# Minibinder substitutions against a DUF402 domain-containing protein from Pseudonocardiaceae

Target sequence: MTGTSEAAGEIRFHFRLRPLAEVAHWDGRLHWFGLTDGWYRIEVDGHKLFHHGEAHSPVDYYVVRLWEDVQELFPALLEPVPADLADRMTSDQKAWYGRDLEGVDEALDWYSGHLMNTSYLPGVLSVLWWRSVDGDRDTITVDWRHSRAGAWVCAEPGRGRATVSTEAFLRAVEEFDRELIDAMGRRIAEVEAGGVAADVELDLEQLRQEHQLRARSLATAMRRVPATDWTAVREGVARIFGTR

Starting minibinder: MRHKSNLELIKQAENPELKELIRKFARKHRMLIAGMPEVRQELYDVYMELKEKFGEAPEMKDIKYHYHQVTH

Predicted starting complex, target first:
Amino acid sequence: MTGTSEAAGEIRFHFRLRPLAEVAHWDGRLHWFGLTDGWYRIEVDGHKLFHHGEAHSPVDYYVVRLWEDVQELFPALLEPVPADLADRMTSDQKAWYGRDLEGVDEALDWYSGHLMNTSYLPGVLSVLWWRSVDGDRDTITVDWRHSRAGAWVCAEPGRGRATVSTEAFLRAVEEFDRELIDAMGRRIAEVEAGGVAADVELDLEQLRQEHQLRARSLATAMRRVPATDWTAVREGVARIFGTR
Amino acid sequence: MRHKSNLELIKQAENPELKELIRKFARKHRMLIAGMPEVRQELYDVYMELKEKFGEAPEMKDIKYHYHQVTH
């Protein structure tokens, strides 16, 4: 008999940058954000988040958005959900937002801080992340639900849930960050070597400065300290859900 | 890179009309992020009212998506 339980799922943030010659010139300019033009997808436990079309293609968009969306989950994502609030993470989102109530702003802000902000895409996929710590078990759960947007941004399956160890999640985020920053370092070198059309507005010094700033972004995000007012959050949750 | 949260903006607003508009924005923005796209038009209307009346509004991410789609 083994006392070891299999808790590990796998998670990976996949991306590919569009060949530089094919990158669109954003408003006649080319800057770090625009240079991340490419494709991305999240894969968790074999489930594909963010794909589109009948071929289940990755999202064709600026990879920097996924990278920023993940980082904006900190610190809320890393602060474990208290056991008395855990069941509310899976509550119907219409229950959370369905009534305009007083005294609930802290609860709504806390809950919503666990939602990945993909509102810039035409199909909105609800992607909710939270951390649970129960004894030695330290996990992150992702719960996704899509509102139908034709063949645009969706998930496979369209609604689901997966749990990975917190360690596996953080490793995947750090690997994504390293891979994107390294790929952008190489892309900036390609731009410097004359890889763009002569009529494109480009400020190489600003591009390099932004690259250095972004290279430190994840470390900064991970050092953020949550300032959650648990009394206000719990009071708001009680108001939203009404029956204790 | 990190902007003030909607909660921080609500707490800091001293003008009652501004505070109420930010609360309305925050509620609709949270609904959109949670997968309720039917609020998008009302959210944009509140965003524009904030910009017109107070010269600024909380961050919204969606402006660049349309550009990307028409160029690719």

All structures here are computed models of the binder with its target, and every binding outcome is a prediction drawn from them, not a measurement.

## Binder contacts around the target's Y97 and D105

The first variant, A34K, ranks far worse than its parent, the best design so far and here the starting sequence. A34, in binder helix 2, rests against the target's Y97, and with lysine there the complex cannot be modeled reliably. A long, charged side chain probably does not fit where a methyl group meets the aromatic ring.

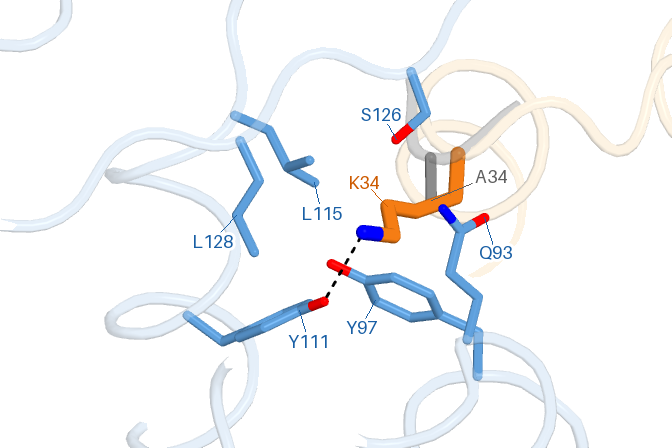
A34K among target residues Q93, Y97, L115 and S126, with the old side chain gray, the new one orange and the target's residues blue. Dashes in these pictures mark polar contacts in a single prediction; a bond that most other predictions lack is treated as absent in the text.

L7K with Y65H is computed to be highly unfavorable. In the parent, L7 of helix 1 lies against the target's D105, E106 and D109, while Y65 of helix 4 only grazes the target's Y61. Lysine might seem suited to that acidic patch, yet no dependable binding arrangement emerges. Either substitution could be responsible.

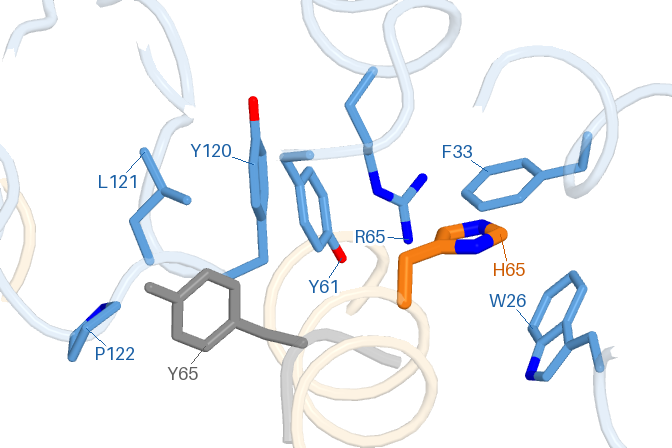
Y65H near target residues W26, F33, Y61 and R65, with the variant laid onto the parent's pose.

Combining R23F and R27K sends computed binding sharply down. Both arginines belong to helix 2. R23 forms salt bridges with the target's D100 and D105 and a hydrogen bond to its L101 backbone, while R27 contacts D100 and bonds to the Y97 backbone. The variant's placement is uncertain. Phenylalanine cannot form a salt bridge and lysine offers fewer hydrogen-bond donors, so a disrupted polar network is a plausible cause.

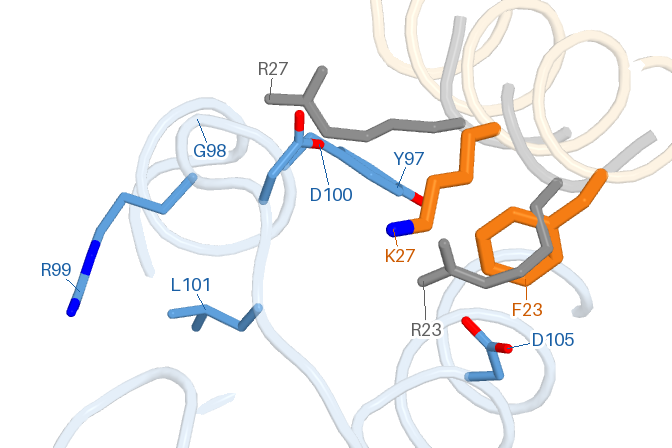
R23F and R27K beside target residues Y97, D100, L101 and D105.

The pair I10A and M36L is predicted to be strongly deleterious. I10 in helix 1 has only marginal contact with the target's D105, whereas M36, in the loop after helix 2, nestles against its Q93, K94 and Y97. The model no longer settles on a position for the binder. Branched leucine may fit less well than flexible methionine, or alanine may loosen the binder's fold.

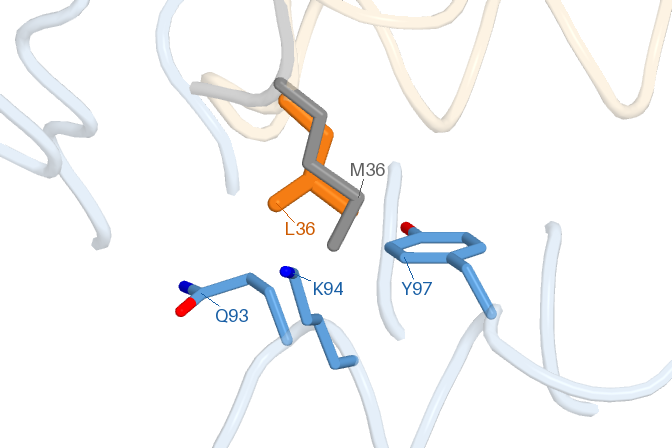
M36L beside target residues Q93, K94 and Y97.

A variant carrying L7H and M36Q is expected to be a much weaker binder. It puts polar groups where L7 meets the target's acidic patch and M36 meets its Y97, and yields no trustworthy complex. Lost nonpolar contact could explain this, although the two effects cannot be separated. The starting sequence remains the parent.

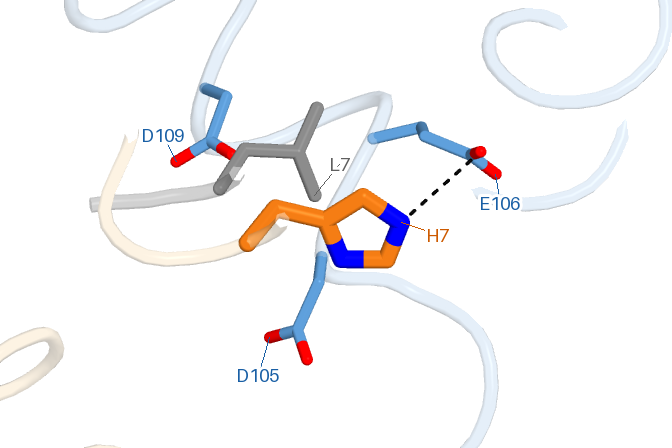
L7H facing target residues D105, E106 and D109.

## The target's S119 loop and binder helix 4

L32V together with R40E ranks worse. The shorter valine in helix 2 keeps only a trace of leucine's contact with the target's S119. In helix 3, R40 donates a hydrogen bond to the S119 backbone, which glutamate cannot do, and E40 finds no lasting partner. The binder's D62 also loses contact with the target's Y120. A looser hold on this loop is the likely cost, and the pair is dropped.

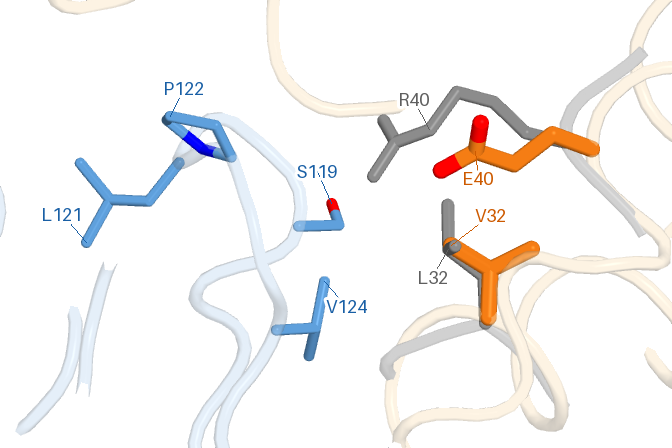
L32V and R40E near target residues S119, L121, P122 and V124.

N15D with H68F is predicted to be beneficial. Binder loop position 15 has no stable target contact in either form. In helix 4, H68 lies against the target's Y62, whereas F68 meets its F33, a reasonable partner for a nonpolar ring. The binder shifts, gaining hydrogen bonds from H3 to the target's E72 and from S5 and L7 to its D109, while K61 loses its links to the target's R65, D69 and E72. Neither substitution can be credited alone, and both enter the new parent.

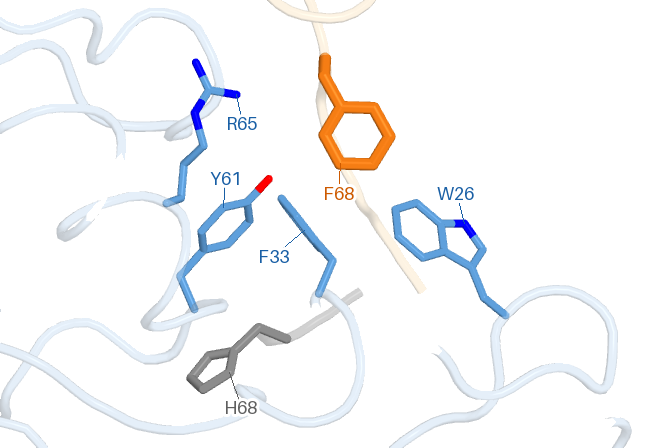
H68F among target residues W26, F33, Y61 and R65, with the old binder laid onto the new pose.

Computed binding falls steeply with L32E and Q69N. In this parent, L32 touches the target's S119 and V124, and Q69 of helix 4 rests on its Y120. The variant has no well-defined docking position. A carboxylate beside valine may be costly, and the shorter asparagine may fall short of Y120.

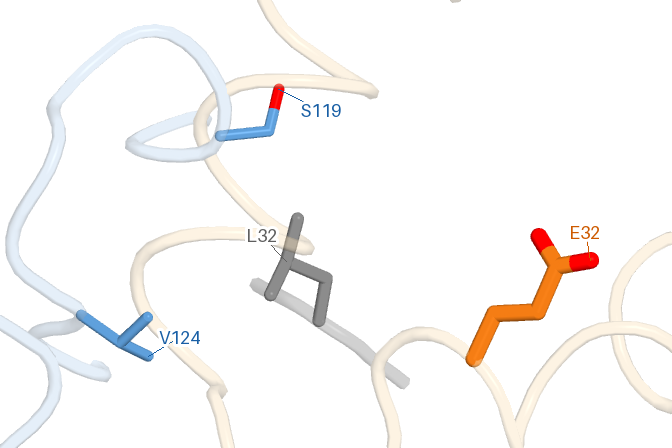
L32E near target residues S119 and V124, with the variant laid onto the parent's pose.

## Helices 1 and 2 along the target's Y97 to S112 surface

On its own, M31Y ranks far worse. M31 of helix 2 lies against the target's Y97, and the tyrosine variant cannot be placed with any certainty. The site apparently accommodates a slender, flexible side chain better than a rigid ring.

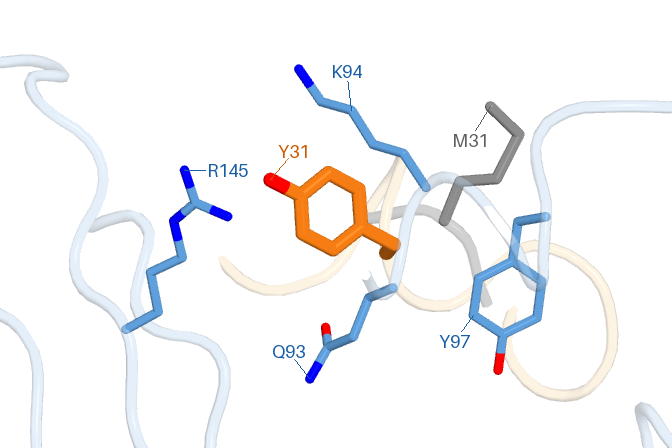
M31Y among target residues Q93, K94, Y97 and R145.

R23H plus L32W is computed to be very unfavorable. The parent's R23 pairs with the target's D105, and its L32 contacts S119 and V124. No reliable complex is obtained. Histidine is shorter than arginine and mostly uncharged, while tryptophan is much bulkier than leucine, so a lost salt bridge, crowding or both could be involved.

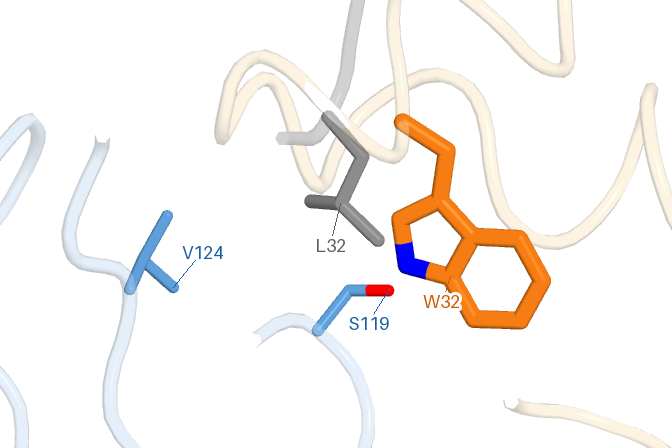
L32W beside target residues S119 and V124.

R30Y is expected to give a stronger binder. R30 in helix 2 lies against the target's Y97, L108, D109 and S112 and forms a salt bridge with D109. Tyrosine keeps these neighbors and replaces the salt bridge with a hydrogen bond. Its ring probably suits Y97 and L108 while its hydroxyl satisfies the aspartate. As the binder shifts, R23 settles against the target's D105, R27 reaches L108, and K61 regains its salt bridge to D69, though the hydrogen bonds from binder residues H3, S5 and L7 disappear. Y30 is carried forward.

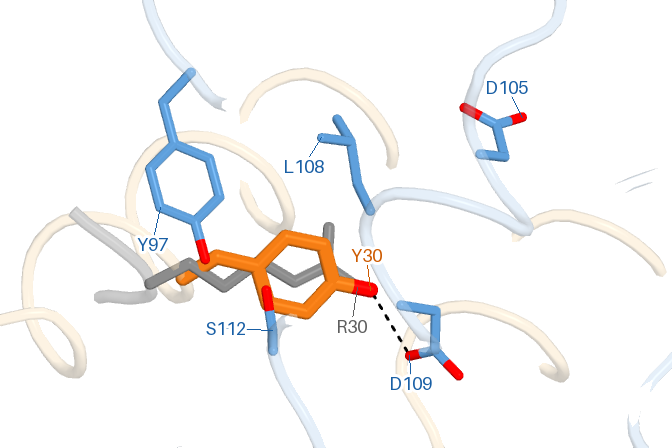
R30Y among target residues Y97, D105, L108, D109 and S112.

With L7E, computed binding goes far down. Leucine's contacts with the target's D105, E106 and D109 give way to a negative charge close to D109. The binder moves, and Y30 loses the target's L108, M36 loses Q93, and A34 loses a backbone hydrogen bond to S126. Repulsion probably contributes, but the lysine and histidine variants also fare badly, albeit with second substitutions, so the loss of leucine's fit may matter too.

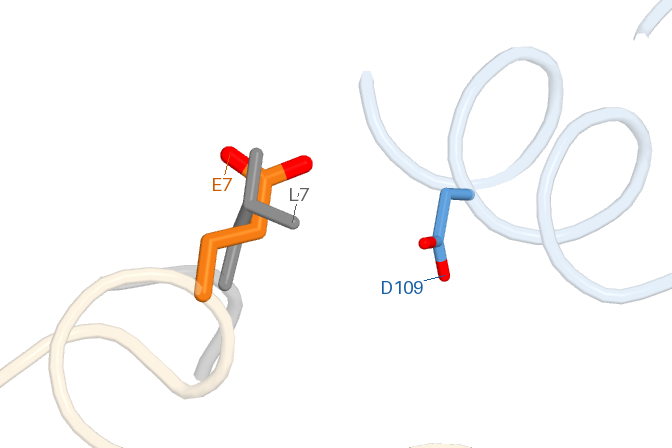
L7E next to the target's D109, with the old binder laid onto the new pose.

N6H is predicted to be neutral. Asparagine and histidine at this helix 1 position both just brush the target's D109, which suggests a peripheral site. The substitution is not kept.

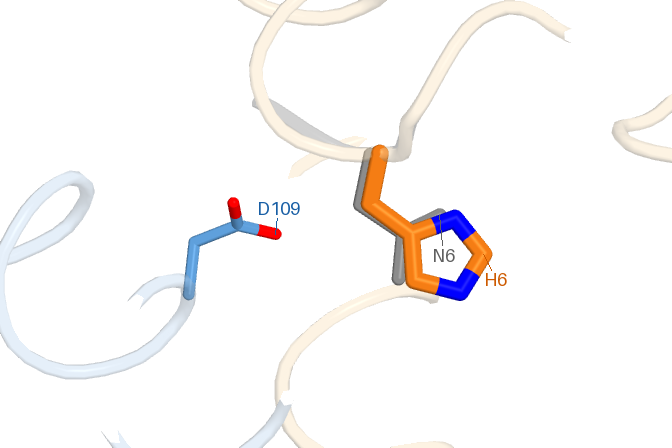
N6H near the target's D109.

R27L with F68Q ranks about level with the parent. R27 gives up a salt bridge to the target's D100, a hydrogen bond to the R99 backbone and contact with L108, and L27 leans on Y97 instead as the binder shifts. F68, which touches the target's W26 in this parent, becomes a glutamine without a stable partner. Neither the arginine nor the ring appears indispensable, though opposing effects could cancel. The parent is unchanged.

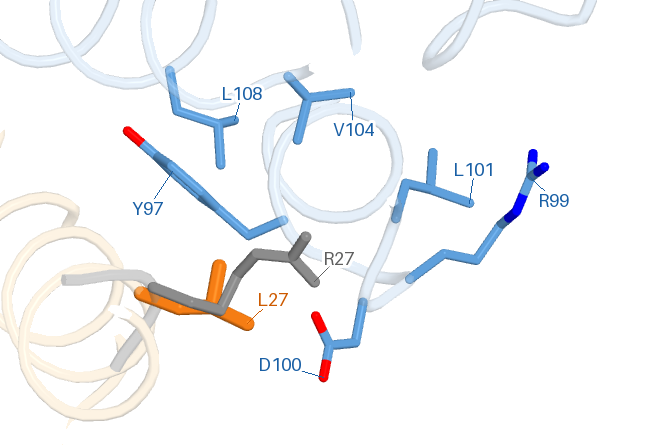
R27L among target residues Y97, R99, D100, L101 and L108.

## Helix 4 and the loop after helix 2

P58E with F68Y is computed to be highly favorable. Position 58 in helix 4 makes no persistent target contact before or after, and Y68 touches the target's W26 less than F68 does, so these contacts do not explain the gain. The binder repositions, with Q69 forming backbone hydrogen bonds to the target's R65 and N117, and V70 meeting its S119. The binder's K61 loses the target's D69, E72 and N117. Replacing proline may alter how helix 4 sits, but neither substitution is tested alone. This variant becomes the parent.

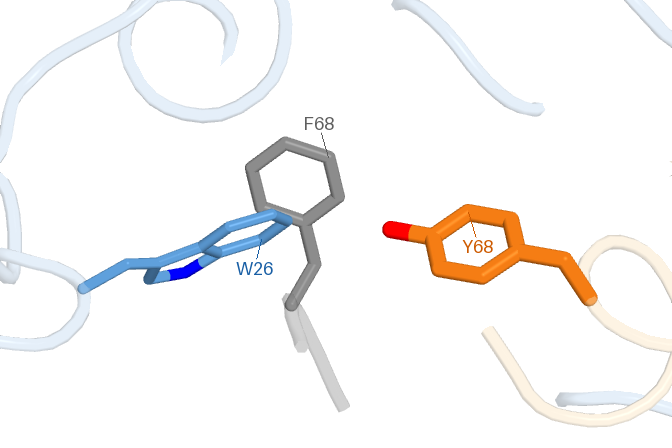
F68Y near the target's W26, with the old binder laid onto the new pose.

G35A and V70I together leave computed binding essentially unchanged. G35 in the binder's loop skims the target's V124, whereas alanine contacts V124, L125 and S126 and makes a backbone hydrogen bond to S147. In helix 4, I70 trades valine's packing against the target's S119 for a backbone hydrogen bond to it. The binder's A34 loses its bond to S126, perhaps offsetting the additions. The pair is not adopted.

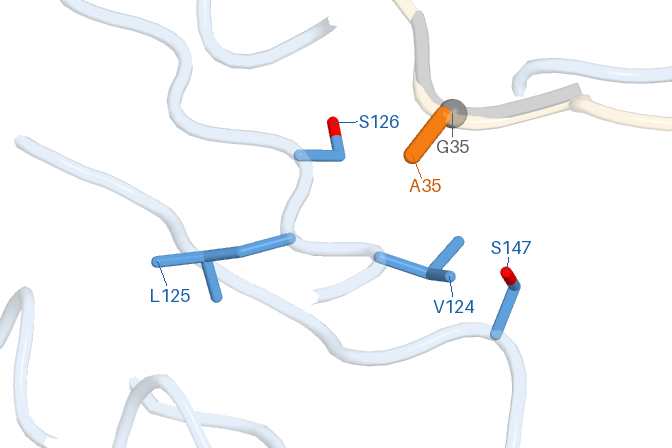
G35A beside target residues V124, L125, S126 and S147.

L32R combined with G35L is predicted to be severely deleterious. The parent has L32 against the target's S119 and G35 just within reach of its V124, and the variant has no credible bound arrangement. Arginine adds charge and length, while leucine may overfill a space that admits alanine. Either could account for the result.

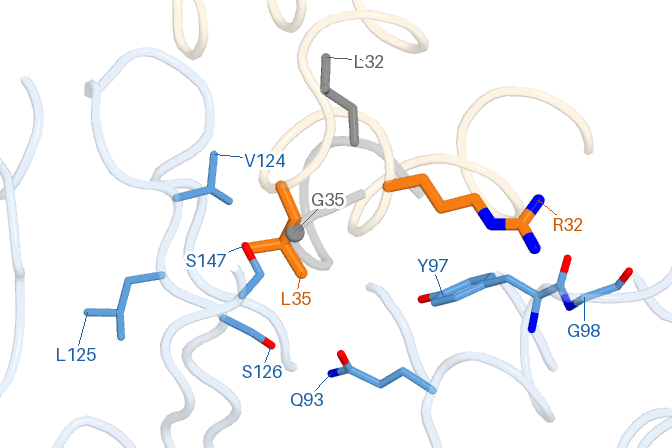
L32R and G35L near target residues Y97, V124, L125 and S126, with the variant laid onto the parent's pose.

## The whole interface

The best design carries N15D, R30Y, P58E and H68Y. It ranks far better than the starting sequence, and its interface is modeled with confidence.

Final minibinder: MRHKSNLELIKQAEDPELKELIRKFARKHYMLIAGMPEVRQELYDVYMELKEKFGEAEEMKDIKYHYYQVTH

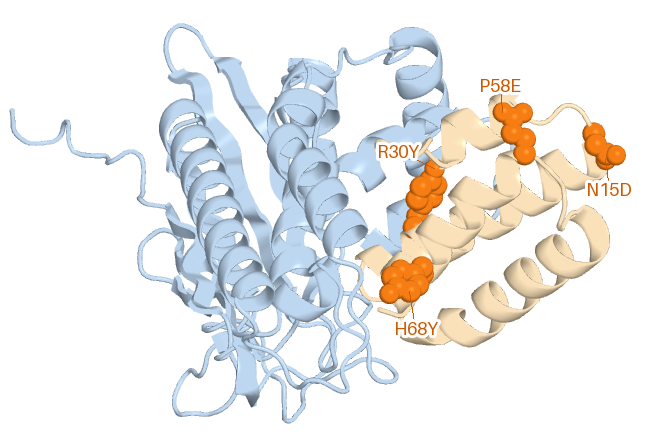
The final complex, with the target pale blue, the binder pale orange and the side chains that differ from the start as orange spheres.

The predictions favor a close, largely nonpolar fit around the target's Y97, supplied by binder residues Y30, M31, A34 and M36. Tyrosine at 30 is the only gain traced to a single substitution, combining a ring for Y97 and L108 with a hydroxyl for D109. A ring at 31 and lysine at 34 are each strongly disfavored.

At the target's acidic D100, D105, E106 and D109, the favored binder offers salt bridges from K11, R23 and R27 but keeps leucine at 7, where glutamate should be avoided. R27 appears replaceable in at least one context. Along the target's L115 to V124 stretch, binder residues L32, I33 and P37 supply nonpolar contact, and R40 donates a hydrogen bond to the S119 backbone. Every variant that replaces R23, L32 or M36 ranks worse, though always with a second substitution, so keeping them is prudent rather than proven. Position 35 is safest kept small.

Toward the binder's C terminus, the predictions favor E58 and Y68 as a pair, in an arrangement where binder residues Y65, Q69 and H72 hydrogen-bond to the target's Y61 to E72 region and V70 rests against its S119.